Client: My target is L-rhamnose mutarotase from Bacteroidota: MKRILQFTIICLTAVISNACQRETVQFDEYVFAIQLVNDPIKIQEYIAHHKTVWPEVEAGFRKAGYTSIRLYRFENYVTMVIKVPRGTDIRKIATNEALNTEKIKAWNKLMATYQQGLPGAGTWVAMDKLYEFQNPK

My starting binder is a minibinder: DEELIERLEKLVKKDKPDYEEMYQVFKKLIKKLGGGGLSPEDQQFLSMVAMVLYAGAKADGDDDDEEFNKEARRLLRRALRILRAAARRRRQQ

Folding the sequences together gives this model.
């Protein structure tokens, strides 16, 4: 009786430990910000272009190894949240030829017409993580 | 701006790249020189170079990547040519 009960408790503990490990986050996250040209018409055009991103651009994102890319906007500020598989060497993404096709260059040139010039943060600026709360549920 | 360009040129020549310092100097240069006359193509190229330097800085302490270092150095030398031309135009105004 006691030996059987002791064995059951040990097995249950092992199962609980594995379940907790499977809930570990499986990606690395990078966050960037940019300013748009503060013109209501250009802001609406920028939004409209992101309703249907060119398929060749999204194909480049997949080939480069992005897990997801999300854009959020407040007024003329845009935040980009990029997720990649955990442990990804982002040097390989930054220089990936799949992001340097003629279609992606054309898309980036089009996007640049909506973004402020370099003094106005026309280039994406990396953001540092300030805080994180994780609920271990 | 001439001091920042010279500093970046010296950083590019170092055998062991210091991507964090290169990134910080490069951002200051873009902020100072980006206000005048850069084509959309040059602006996009400089933006890409900033991202390459950022990626190098985030990988600091990882295994060396000679292929990445060679490409980053090539891109940064081209970016320096663009920035020097912008600095000359600003001084003549």
């Amino acid at each position: 009786m006691k030996r059987i009960l002791q064995f059951t408790i040990i097995c249950l503990t092992a199962v609980i430990s594995n379940a907790c490990q499977r809930e570990t986050v499986q990606f690395d996250e990078y966050v960037f910000a940019i300013q748009l040209v503060n013109d209501p018409i250009k802001i609406q055009e920028y939004i409209a272009h992101h309703k249907t991103v060119w398929p060749e651009v999204e194909a480049g994102f997949r080939k480069a190894g992005y897990t997801s890319i999300r854009l959020y906007r407040f007024e003329n500020y845009v935040t980009m949240v990029i997720k990649v598989p955990r442990g990804t060497d982002i040097r390989k993404i930054a220089t990936n030829e799949a992001l340097n096709t003629e279609k992606i260059k054309a898309w980036n040139k089009l996007m640049a017409t909506y973004q402020q010039g370099l003094p106005g943060a026309g280039t994406w600026v990396a953001m540092d993580k300030l805080y994180e709360f994780q609920n271990p549920k | 701006d001439e001091e920042l360009i010279e500093r970046l040129e010296k950083l590019v020549k170092k055998d062991k790249p210091d991507y964090e310092e290169m990134y910080q100097v490069f951002k200051k240069l873009i902020k100072k020189l980006g206000g005048g006359g850069l084509s959309p193509e040059d602006q996009q190229f400089l933006s890409m170079v900033a991202m390459v330097l950022y990626a190098g800085a985030k990988a600091d302490g990882d295994d060396d990547d000679e292929e990445f270092n060679k490409e980053a150095r090539r891109l940064l030398r081209r970016a320096l040519r663009i920035l020097r031309a912008a600095a000359r135009r600003r001084r003549q105004q």

How does it sit?

Consultant: Mostly along its third helix, where Met51, Tyr54 and Ala55 meet a target patch formed by Tyr30, Phe32, Ile90 and Arg91. The following loop and fourth helix also gather around that arginine, while the binder's Glu41 pairs with the target's Lys109. All structures and binding effects here come from computation, not measurement. Each candidate builds on the running best, and its swaps are dropped unless I say they stay.

Client: Do glutamate in place of Tyr54 and arginine in place of Asp65 improve binding?

Consultant: No, predicted binding is far worse, with no reliable pose. Tyr54 lay against the target's Tyr30, Phe32 and Ala126, a poor home for a charge. Asp65 paired with the target's Lys92, which arginine would probably repel. Either swap could be responsible.

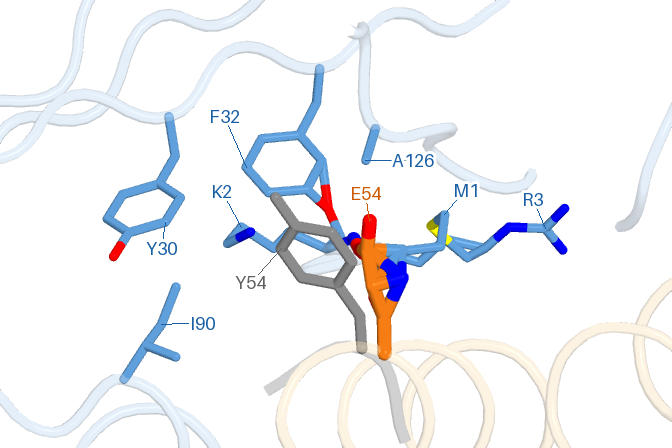
Glutamate in place of Tyr54 near the target's Tyr30, Phe32 and Ala126, with the old side chain gray, the new orange and target residues blue. Each close-up shows one of several predicted models, with close polar atoms joined by dashes; a bond that most other predictions lack is treated as absent in the text.

Client: How does methionine in place of Ile30, with phenylalanine in place of Met51, compare?

Consultant: It is predicted to bind more tightly. In the second helix, position 30 moves from the target's Leu118 to Gly122 and Thr123. Phe51 keeps the target's Phe32 and adds Ala94, plausibly filling that hydrophobic patch better, though the swaps share the credit. Both stay in the new running best.

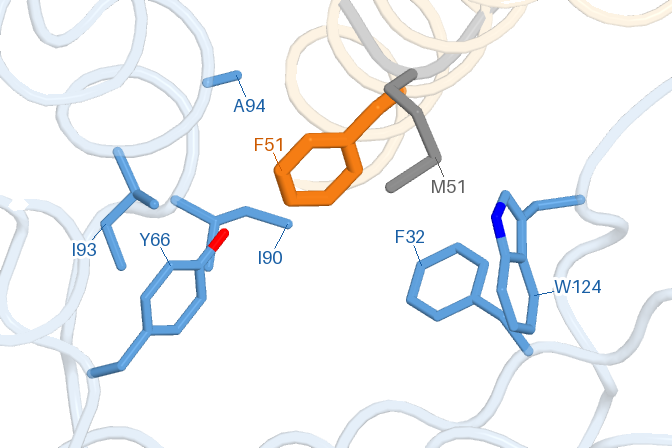
Phenylalanine in place of Met51, with the target's Phe32 and Ala94.

Client: Is methionine in place of Lys27, with glutamine in place of Gly56, worth it?

Consultant: Probably not; binding is predicted to fall sharply. Met27 newly reaches the target's Thr123 and Val125, and Gln56 hydrogen-bonds to Arg91. But the binder's Val52 loses the target's Ala94, and Tyr54 loses Ile90. A side chain at 56 may pry the helix away.

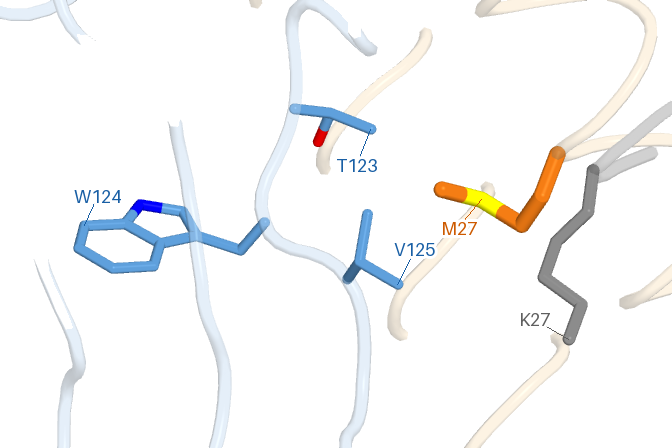
Methionine in place of Lys27, with the target's Thr123 and Val125.

Client: Would phenylalanine in place of Pro40 and tyrosine in place of Phe68 help or hurt?

Consultant: Hurt, by prediction. At the third helix's start, position 40 trades the target's Thr113 for Lys109. Tyr68 keeps the target's Arg91 and Thr95, but the binder's Met30, Gln44 and Val52 lose contacts, suggesting a looser fit.

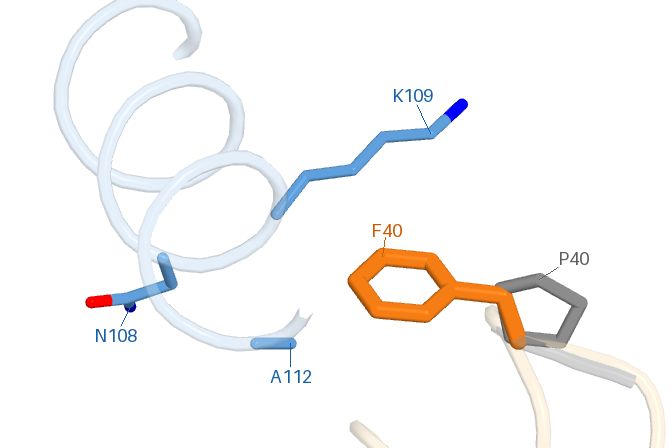
Phenylalanine in place of Pro40 by the target's Lys109 and Ala112, with the old binder laid onto the new pose.

Client: Do valine in place of Met30 and tyrosine in place of Pro40 improve binding?

Consultant: No, predicted binding stays about the same. The shorter Val30 only grazes the target's loop around Thr123, while Tyr40 keeps Ala112 and Thr113 and adds Lys109. Loss and gain may cancel.

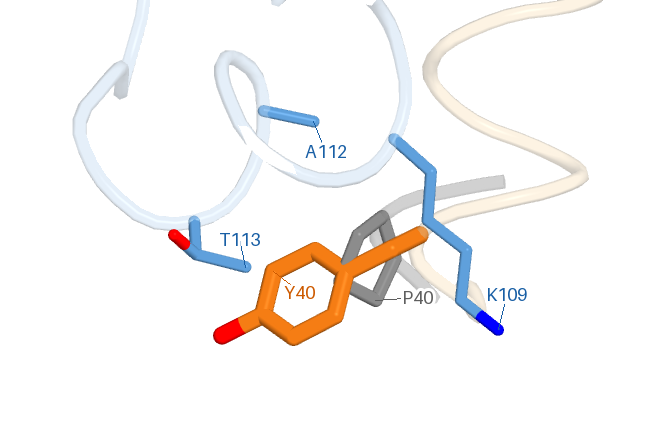
Tyrosine in place of Pro40, with the target's Lys109, Ala112 and Thr113.

Client: How does aspartate in place of Ala59, with glutamate in place of Asp63, compare?

Consultant: Modelled binding is weaker. Asp59 gains a salt bridge to the target's Arg91, but Glu63 loses a backbone hydrogen bond to that arginine and approaches the target's Asp89. Repulsion may outweigh the new pairing.

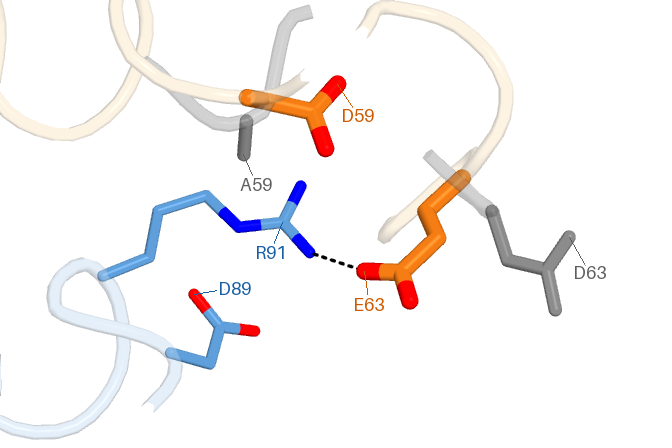
Aspartate in place of Ala59 and glutamate in place of Asp63, with the target's Asp89 and Arg91.

Client: Is arginine in place of both Gln44 and Ala59 worthwhile?

Consultant: Probably not; a large drop is expected. Arg44 extends from the target's Asn108 to Lys105 and Lys109. Arg59 pairs with the target's Asp89 but crowds Arg91. Both put positive charge beside positive charge, a likely cost.

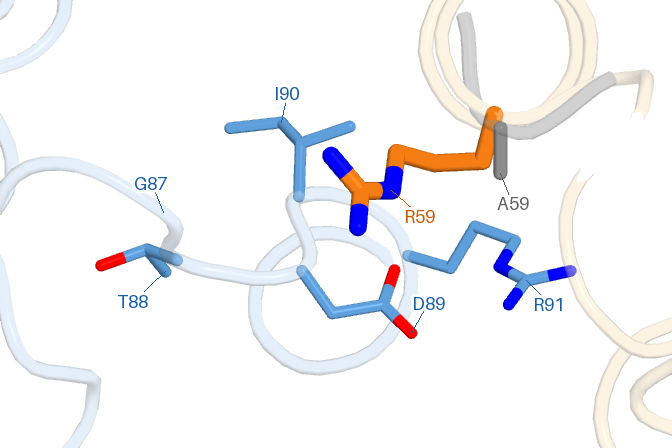
Arginine in place of Ala59, with the target's Asp89 and Arg91.

Client: Would isoleucine in place of Gln44 and histidine in place of Phe68 help or hurt?

Consultant: Hurt badly, in the predictions. Ile44 adds the target's Lys109 and Ala112, while His68 keeps Arg91 but loses Thr95. The smaller, more polar ring may cover that surface poorly, or isoleucine may suit its polar neighbours less than glutamine.

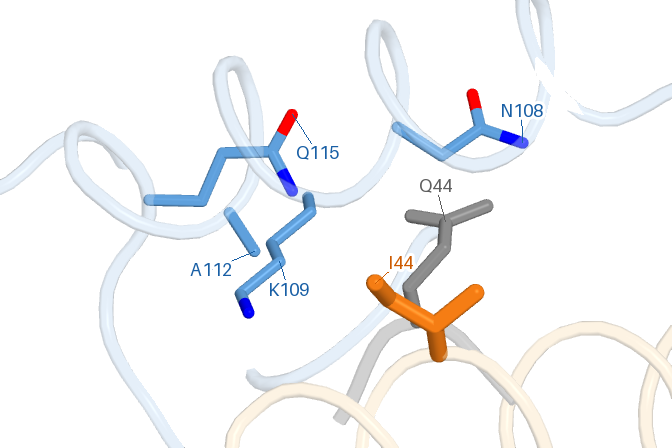
Isoleucine in place of Gln44, with the target's Asn108, Lys109 and Ala112.

Client: Do serine in place of Gln43 and glutamine in place of Asp65 improve binding?

Consultant: No, it is predicted to bind worse. Position 43 hardly reaches the target either way. Gln65 escapes the target's like-charged Asp89 but gives up the Lys92 salt bridge, and the binder's Asp63 loses its hydrogen bond. Those losses seem the likelier cause.

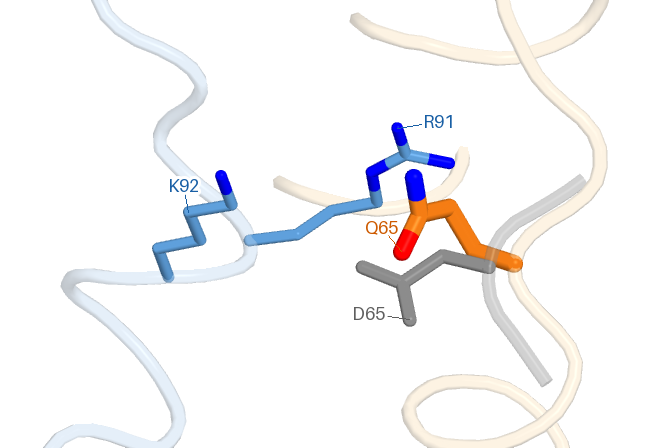
Glutamine in place of Asp65, with the target's Arg91 and Lys92.

Client: How does phenylalanine in place of Tyr23, with leucine in place of Gly56, compare?

Consultant: Predicted binding is far weaker, and no trustworthy pose emerges. Tyr23 only skimmed the target's Ala126, and Gly56 its Arg91. As with glutamine earlier, I suspect position 56 lacks room.

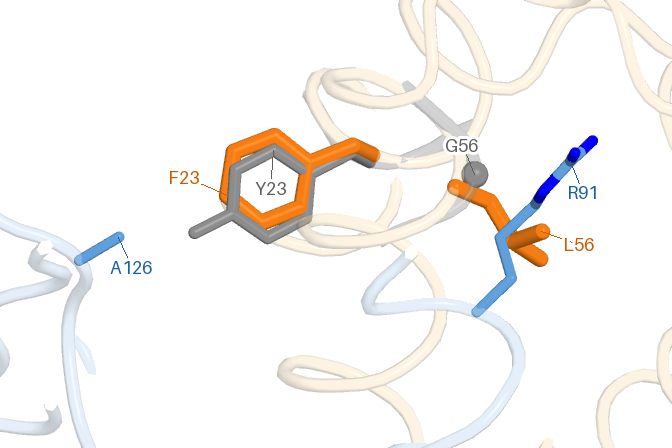
Leucine in place of Gly56 and phenylalanine in place of Tyr23, laid onto the earlier pose by the target's Arg91 and Ala126.

Client: Is arginine in place of Tyr23, with glutamate in place of Asp64, worth it?

Consultant: Not for binding; little change is expected. Before and after, position 23 only brushes the target's Ala126, and position 64 its Arg91. Both look peripheral here.

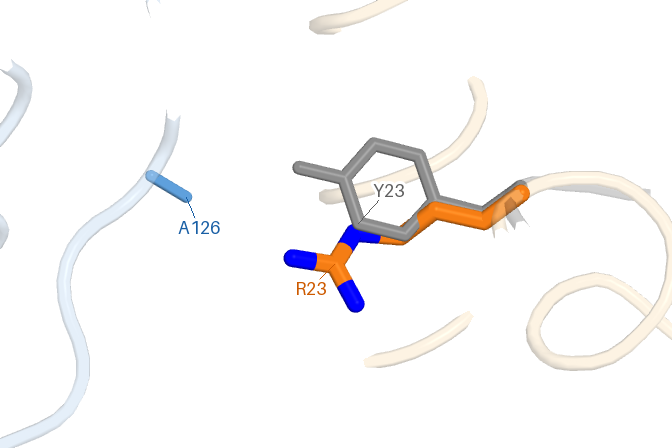
Arginine in place of Tyr23, with the target's Ala126.

Client: Would asparagine in place of Lys31 and aspartate in place of Glu41 help or hurt?

Consultant: Help, by prediction. Lys31 merely rested against the target's Gly120; Asn31 hydrogen-bonds to its backbone and touches Ala121. Asp41 keeps the salt bridge to the target's Lys109, perhaps drawing it nearer, since the binder's Pro40 and Gln44 now touch it too. Both swaps join the running best.

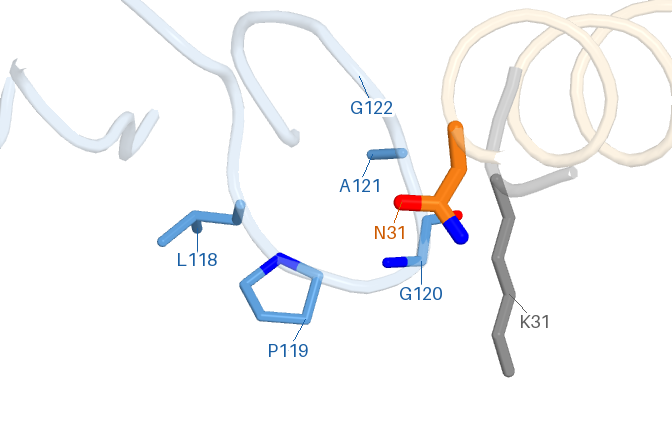
Asparagine in place of Lys31, with the target's Gly120 and Ala121.

Client: Do glutamine in place of Asn31 and histidine in place of Asp65 improve binding?

Consultant: No, computed binding falls. Gln31 preserves asparagine's contacts. His65 hydrogen-bonds to the target's Arg91 but forfeits the Lys92 salt bridge, and the binder's Asp63 again loses its hydrogen bond. That points toward position 65.

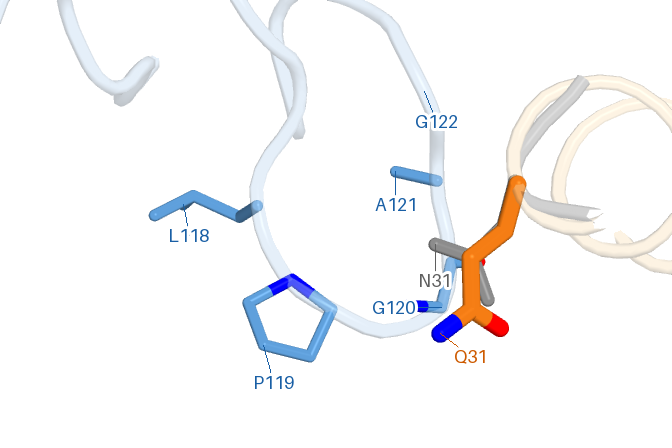
Glutamine in place of Asn31, with the target's Gly120 and Ala121.

Client: How does methionine in place of both Phe51 and Ala55 compare?

Consultant: It is predicted to bind far more weakly. The pose shifts, both methionines meet the target's Phe7, and the binder's Met30 and Asn31 lose contacts with the target's loop around Gly122. The starting design accommodated Met51, so bulk at 55 is the stronger suspect.

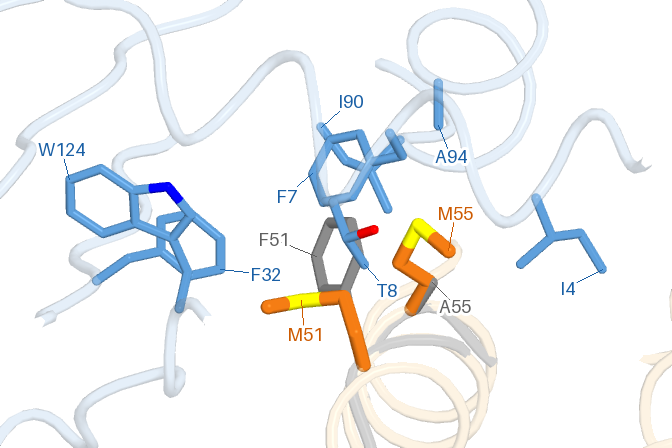
Methionine in place of Phe51 and Ala55 near the target's Phe7, Phe32 and Ile90, with the old binder laid onto the new pose.

Client: Is tyrosine in place of both Gln44 and Phe51 worthwhile?

Consultant: Probably not; binding is predicted to fall. Tyr44 trades the target's Lys109 for Lys105. Tyr51 retains the target's Phe32 and Ala94 and adds a hydrogen bond to Tyr66. These contacts don't clearly explain the decline.

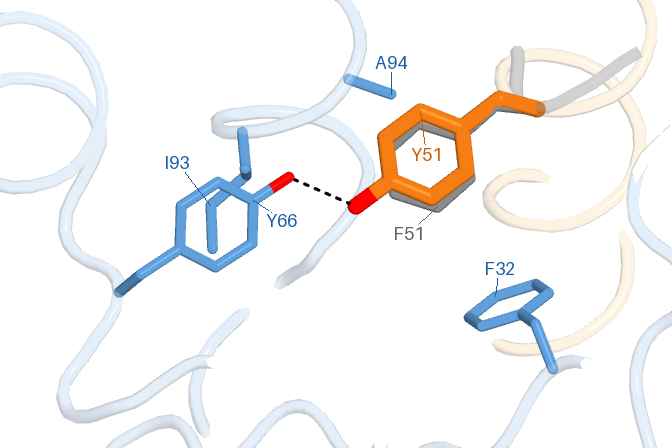
Tyrosine in place of Phe51, with the target's Phe32, Tyr66 and Ala94.

Client: Would asparagine in place of Ser47 and lysine in place of Met48 help or hurt?

Consultant: Help, in the model. Ser47 hydrogen-bonded to the target's Thr123; Asn47 lies against it and bonds to the Trp124 backbone, possibly a firmer anchor. Lys48 only grazes the target's Ala94 and Asn100, where methionine had no lasting contact. Although the binder's Asp41 loses its salt bridge, both swaps enter the running best.

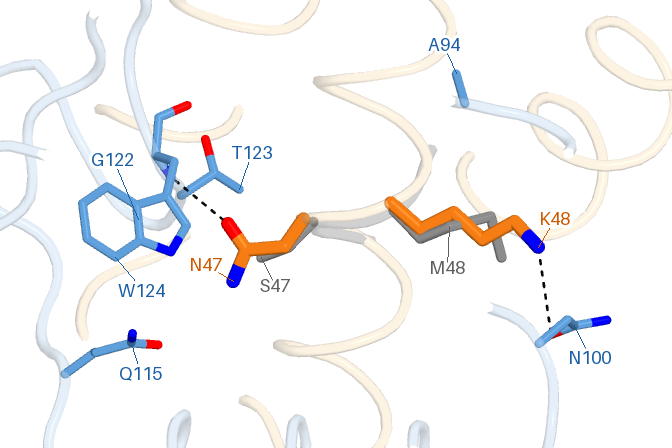
Asparagine in place of Ser47 and lysine in place of Met48, with the target's Asn100, Thr123 and Trp124.

Client: Do arginine in place of Lys48 and tyrosine in place of Asp63 improve binding?

Consultant: No, predicted binding is about level. Arg48 gains a salt bridge to the target's Glu97 and a hydrogen bond to Asn100, while Tyr63 lets go of Arg91. The effects may offset.

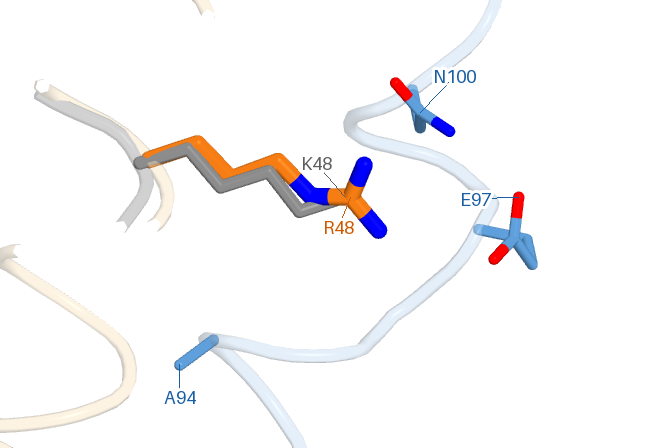
Arginine in place of Lys48, with the target's Glu97 and Asn100.

Client: How does leucine in place of Ala50, with valine in place of Ala55, compare?

Consultant: Modelled binding is much weaker. Leu50 presses on the target's Thr123 and Val55 adds Ala94, but the binder's Val52 and Tyr54 lose the target's Ala94 and Ile90, respectively. The added bulk probably lifts the helix.

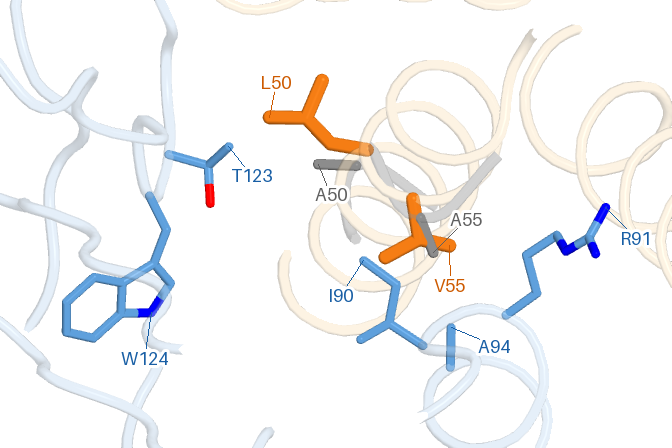
Valine in place of Ala55 and leucine in place of Ala50, with the target's Ile90, Ala94 and Thr123.

Client: Is phenylalanine in place of Tyr23, with lysine in place of Gln44, worth it?

Consultant: Probably not; weaker binding is expected. In the running best, Tyr23 hydrogen-bonds to the target's Ala126 backbone, a bond lost with its hydroxyl. Lys44 sits between the target's Lys105 and Lys109, where repulsion is plausible.

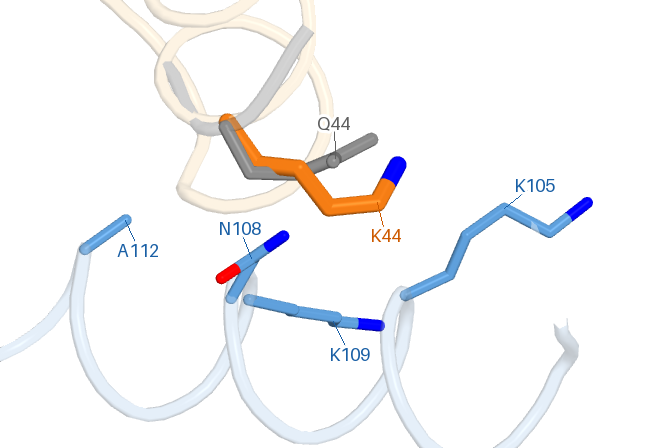
Lysine in place of Gln44, with the target's Lys105, Asn108 and Lys109.

Client: Which design is best overall?

Consultant: The one carrying Met30, Asn31, Asp41, Asn47, Lys48 and Phe51. It has a confidently modelled interface and is predicted to bind far better than the start: DEELIERLEKLVKKDKPDYEEMYQVFKKLMNKLGGGGLSPDDQQFLNKVAFVLYAGAKADGDDDDEEFNKEARRLLRRALRILRAAARRRRQQ

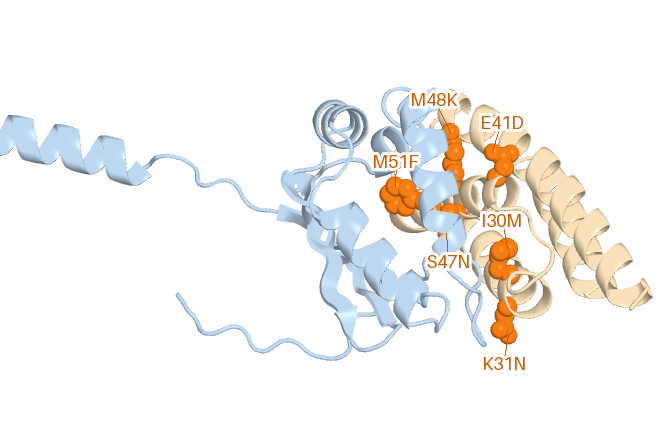
The final complex, with the target pale blue, the binder pale orange and side chains differing from the start as orange spheres.

Client: So what does this target want?

Consultant: Swaps came in pairs, so individual preferences are inferences. The predictions favor binder rings at the centre: Phe51 and Tyr54 on the target's Phe32 patch, and Phe68 against its Arg91 and Thr95. They favor small residues at 50, 55, 56 and 59, apparently letting the third helix lie close.

Around that core, they favor asparagines at 31 and 47, within reach of the target's loop backbone from Gly120 to Trp124. Aspartate suits 41, near the target's Lys109, and 65, opposite its Lys92, while glutamine suits 44. They disfavor bulk beneath the helix, charge at 54, and positive side chains facing the target's lysines or Arg91. An added contact seems to offer little when it disturbs the central fit.